The target is a bacterial protein containing a fatty acid kinase subunit A-like middle domain, and the sequence used here may be just one domain of it. The site was a mostly helical face, with a loop along one edge.

Target sequence: MRRYVLEFVLDTHNASLETIRNSLVEFGDCLQISRINQETAGDSESFKIQIQTEEPTAIFDICSEFGRIKSVKINENGG

The starting binder was a nanobody, numbered sequentially along its chain: EVQLVESGGGLVQAGGSLGLSCSASGLTSRIVYTGWYRQAPGKQREFVARIFRAGVTRYADTVKGRFTISRDNAKNTVYLQMNSLKPEDTAVYYCSSTTPEGLDYWGQGTLVTVSS

All structures and binding effects described here came from computation, not experiment. Each step applied a set of swaps to the baseline, the best design up to that point.

The first step made Y to W at position 33 in CDR1 and E to L at 101 in CDR3, and predicted affinity fell. W33 only grazed target S23, while L101 kept the packing on target N14 and added A15. The contacts did not explain the decline.

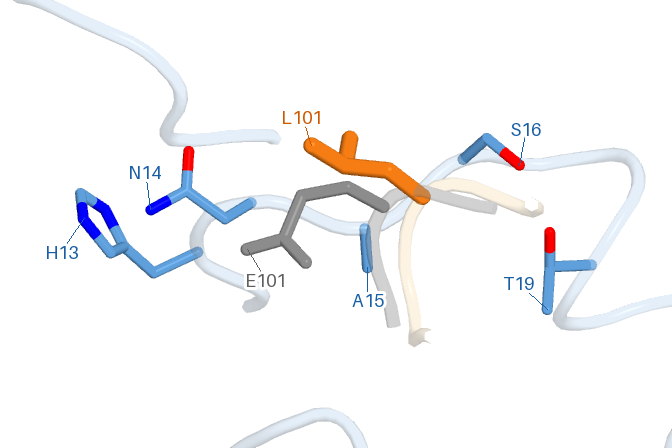
E to L at 101 beside target N14 and A15, with the old side chain gray, the new one orange and target residues blue. In every panel, a dashed line is a polar contact in that particular model; some don't hold up in repeat predictions, and the text doesn't count them.

Y to F at 33 with E to S at 101 left predicted binding about level. F33 brushed target T19 and S23 as tyrosine had, and S101 still lay against target N14, so neither the tyrosine hydroxyl nor the acid seemed essential. The start remained the baseline.

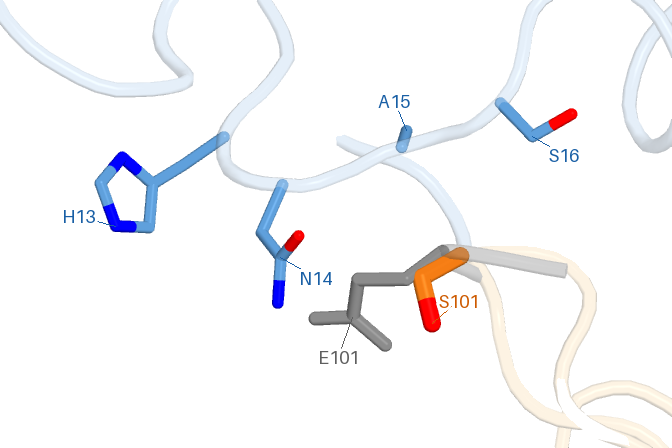
E to S at 101 near target N14, A15 and S16.

Next came R to L at 50 and R to K at 53, both in CDR2, with T to N at 98 in CDR3. The variant was far less likely to bind, by the model, and could not be placed reliably. The arginines had formed salt bridges, R50 to target E26 and R53 to target E65, whereas T98 had scarcely reached the target. Leucine cannot pair with an acid, which made position 50 a suspect.

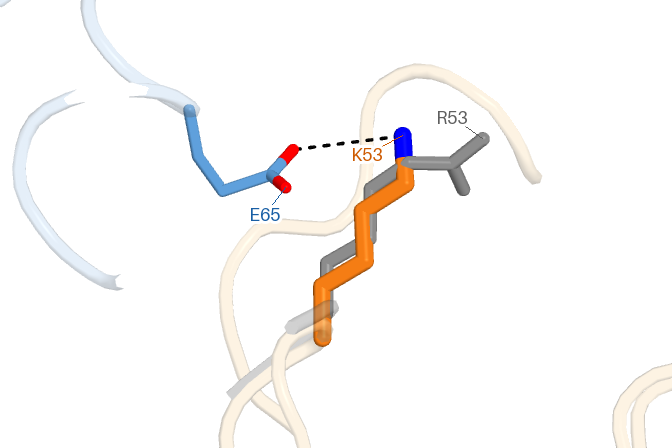
R to K at 53 with target E65.

Y to N at 33, R to F at 50 and G to N at 102 were predicted to impair binding severely. No dependable complex emerged. Y33 and G102 had made only glancing contacts, so the likeliest cost was again the bridge to target E26.

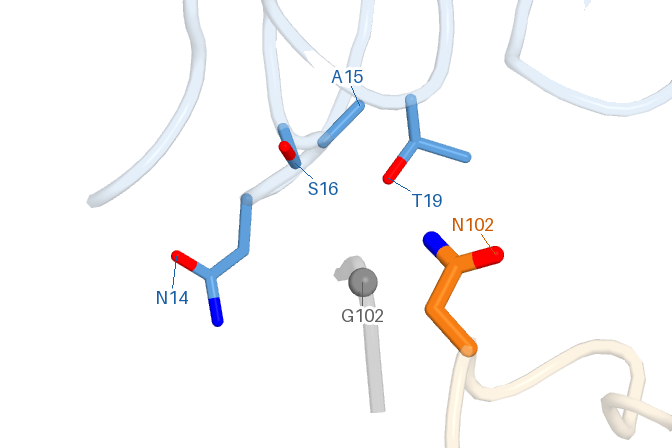
G to N at 102, laid onto the earlier design's pose, near target S16 and T19.

With R to D at 53 and P to S at 100, the design ranked far worse, and its placement was uncertain. Aspartate would bring a like charge toward target E65. P100 had packed on target F66 and made a backbone hydrogen bond with target S16, and a small polar serine would offer that aromatic ring little. Either swap could have been responsible.

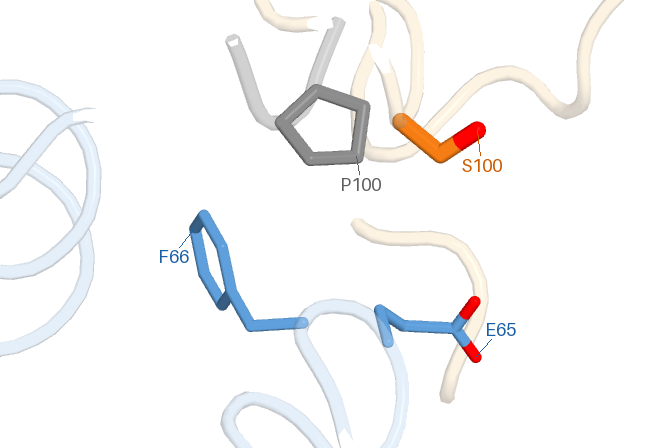
P to S at 100, laid onto the earlier design's pose, with target E65 and F66.

R to K at 53 with E to S at 101 made no appreciable difference to predicted affinity. K53 lost the salt bridge but still packed on target E65, and S101 only skimmed the target loop. That bridge therefore looked dispensable, though the baseline stayed put.

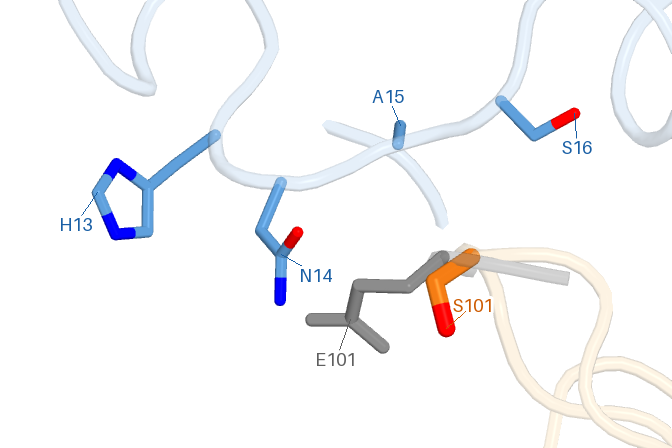
E to S at 101 alongside target H13 through S16.

Y to K at 33 with D to E at 104 was predicted to improve binding, and both swaps were carried forward. The flexible lysine made a hydrogen bond to target S23, which tyrosine had only brushed. Binder P100 added packing on target N14 and a backbone hydrogen bond to T19, and binder A54 met target E65. Position 104 had no lasting contact either way, so K33 was the more plausible contributor.

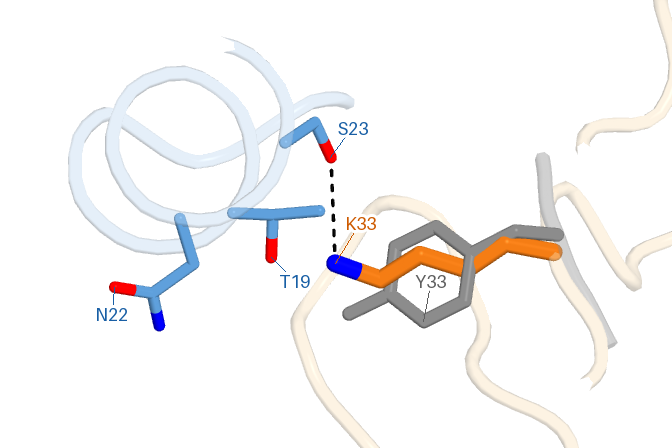
Y to K at 33 with target T19, N22 and S23.

V to I at 32 with E to S at 101 gave what was expected to be a weaker binder. I32 packed on target F66 as valine had, but binder P100 lost its packing on target N14. Since S101 had been tolerated earlier, the extra bulk at 32 may have nudged CDR3.

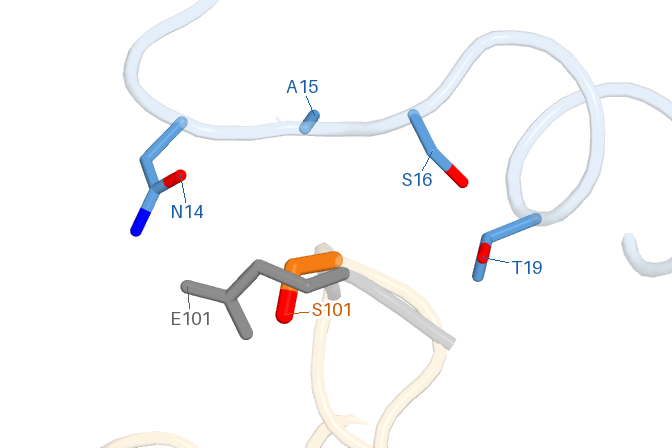
E to S at 101 near target N14, A15, S16 and T19.

Predicted affinity fell sharply with F to R at 52 and P to R at 100, and the model settled on no convincing arrangement. F52 had sat against target S23, F27 and I62, and P100 against target N14 and A15. Long, charged side chains probably suited these close-packed spots poorly.

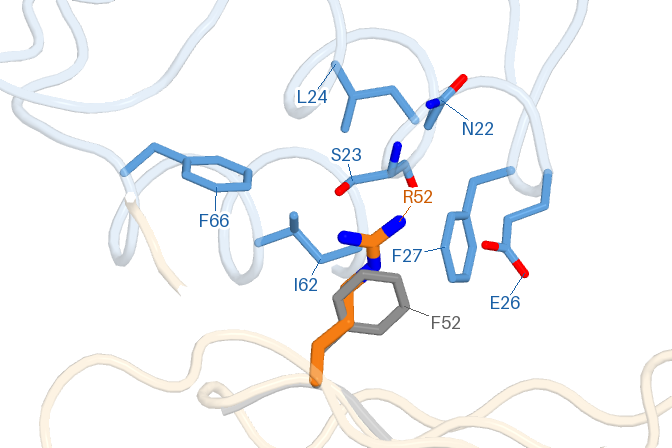
F to R at 52, laid onto the earlier design's pose, among target S23, F27 and I62.

P to T at 100 with E to R at 101 also ranked far worse, with no trustworthy docking. P100 had held the target loop through packing and backbone hydrogen bonds, while E101 had been marginal. A polar residue at 100 was thus a reasonable suspect, although R101 could not be excluded.

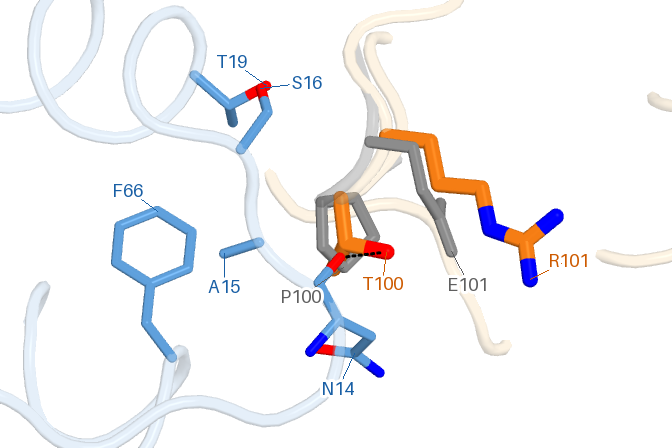
P to T at 100 and E to R at 101, with target N14, S16, T19 and F66.

K to Y at 33, R to K at 53 and P to L at 100 made the design far more likely to bind, by the model, and it became the baseline. L100 packed on target A15 and F66 while keeping the backbone hydrogen bond with S16. Binder R30, in CDR1, gained hydrogen bonds to the backbone of target H13 and N14. The other swaps gave up the hydrogen bond to target S23 and the bridge to target E65. I would guess leucine's hydrophobic reach drove the gain, but it was never tested alone.

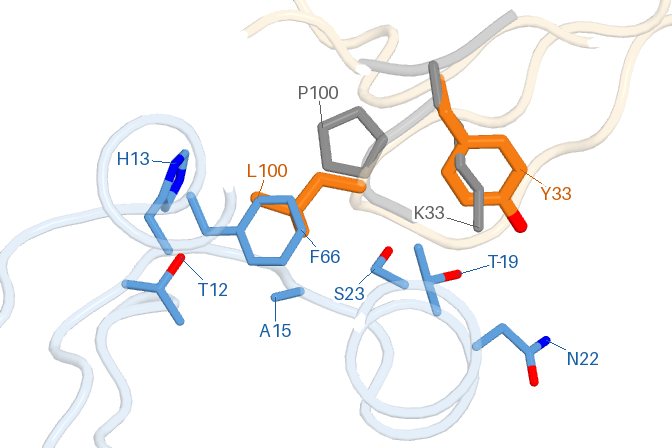
P to L at 100 and K to Y at 33, with target A15, T19, S23 and F66.

R to S at 50 with L to F at 100 was expected to be a much weaker binder. F100 retained leucine's contacts and added target E65, but S50 made no stable contact. Binder R58 picked up a salt bridge to target E26, apparently without making up for R50. The larger ring at 100 may also have cost something.

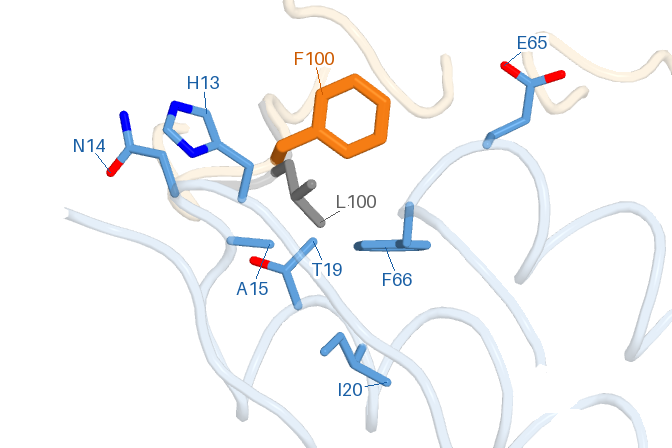
L to F at 100 among target A15, E65 and F66.

R to H at 30, R to G at 50 and E to N at 101 lowered predicted affinity steeply. H30 lost the hydrogen bonds to target H13 and N14, G50 lost the bridge to target E26, and N101 loosened from target N14. Both arginine sites plausibly needed a long hydrogen-bond donor.

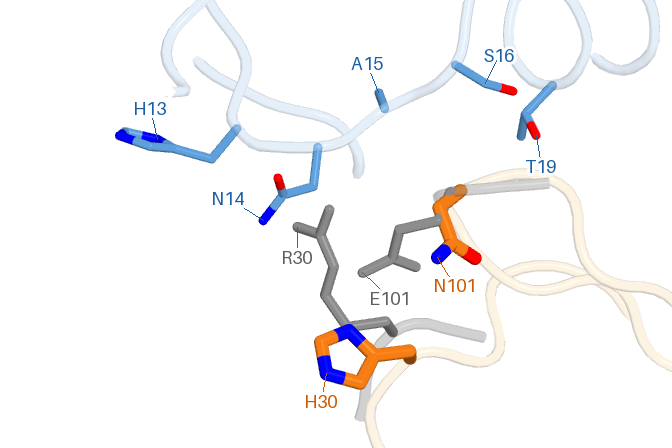
E to N at 101 and R to H at 30, beside target H13, N14 and S16.

Predicted affinity rose with A to S at 54 and R to S at 58, both in CDR2, and the pair joined the baseline. S54 packed on target D61 as alanine had. S58 traded arginine's packing on target E26 and F27, and its bridge to target E55, for a hydrogen bond to E26. Binder R50 gained a hydrogen bond to the backbone of target N22, perhaps because a smaller neighbor let it settle.

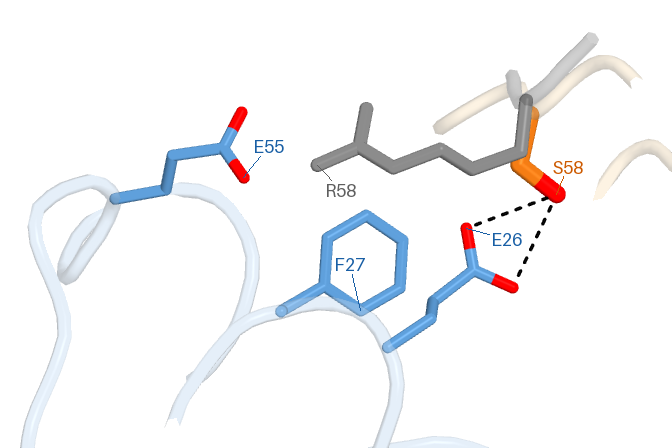
R to S at 58 with target E26, F27 and E55.

S to R at 58 with L to P at 100 was predicted to impair binding greatly. R58 packed on target E26 and F27 and bridged to E26, and P100 touched the same residues as leucine. Binder R30, however, lost both hydrogen bonds to the target loop. They had first appeared alongside L100, suggesting that leucine helped support them.

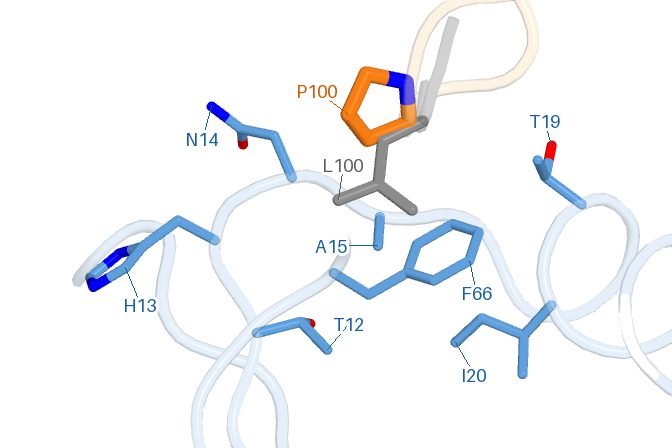
L to P at 100 with target H13, N14, A15 and F66.

After F to L at 52 and T to L at 57, the design was much less likely to bind, by the model, and its binding mode was unresolved. T57 had only just reached target F27, whereas F52 had spanned target S23, F27 and I62. Hydrophobicity alone may not have replaced the broad aromatic ring.

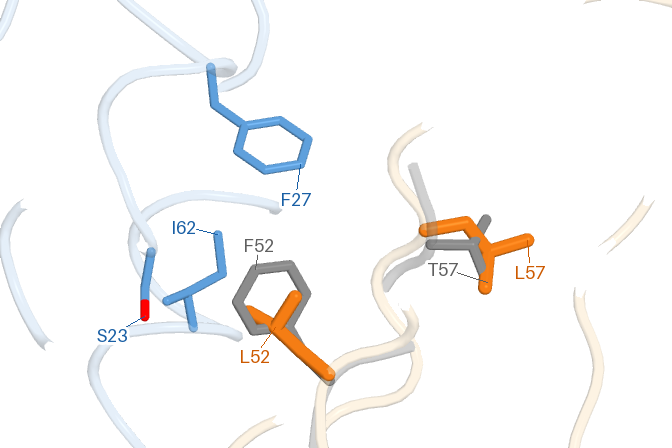
F to L at 52 and T to L at 57, with target S23, F27 and I62.

S to K at 54, S to H at 58 and E to L at 101 ranked far worse. K54 left target D61 for a hydrogen bond to S64 and packing on E65. H58 packed on target E26 without serine's hydrogen bond, and L101 stayed on target N14. Binder R50 lost its salt bridge and R30 its hydrogen bonds, so the bulkier CDR2 residues may have shifted the interface.

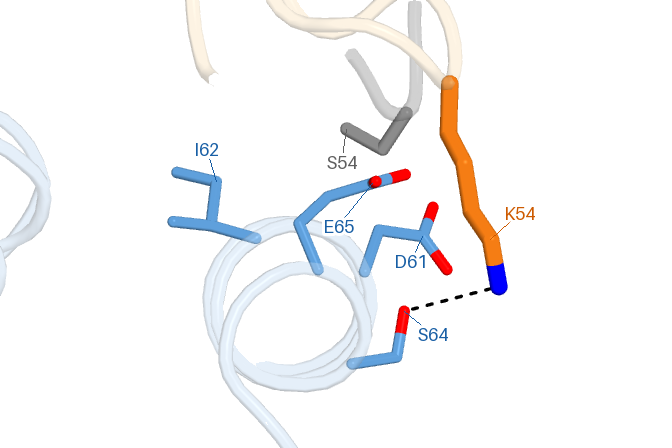
S to K at 54 among target D61, S64 and E65.

The best design overall came from the step that put serine at 54 and 58. It also carried K53, L100 and E104, had a confidently modelled interface, and was expected to be a far stronger binder than the start.

Final sequence: EVQLVESGGGLVQAGGSLGLSCSASGLTSRIVYTGWYRQAPGKQREFVARIFKSGVTSYADTVKGRFTISRDNAKNTVYLQMNSLKPEDTAVYYCSSTTLEGLEYWGQGTLVTVSS

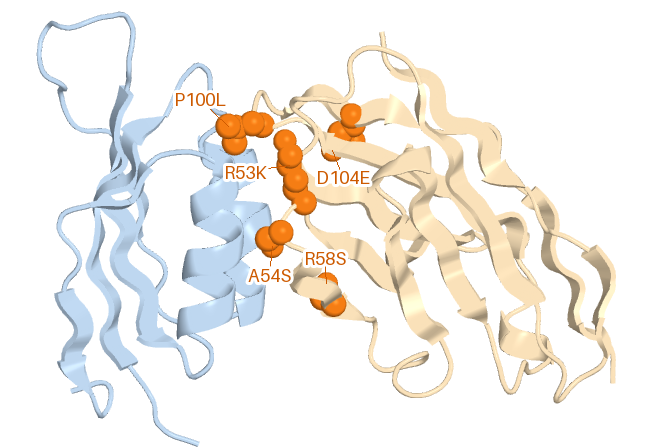
The final complex, with the target pale blue, the binder pale orange and side chains that differ from the start as orange spheres.

For this target, the predictions favored hydrophobic packing flanked by polar anchors, though the swaps came in groups and single-residue lessons remain inferences. Binder F52 and V56 covered target F27 and I62, while V32 and L100 met target F66, with the backbone at 100 bonded to target S16. The anchors were binder R50, paired with target E26, and R30, bonded to the backbone of target H13 and N14. Small serines suited 54 and 58, either lysine or arginine served at 53 against target E65, and 101 tolerated glutamate or serine. The predictions argued against replacing R50 or F52, putting a polar or charged residue at 100, or placing an acid at 53, and more tentatively against added bulk at 32, 54 and 58.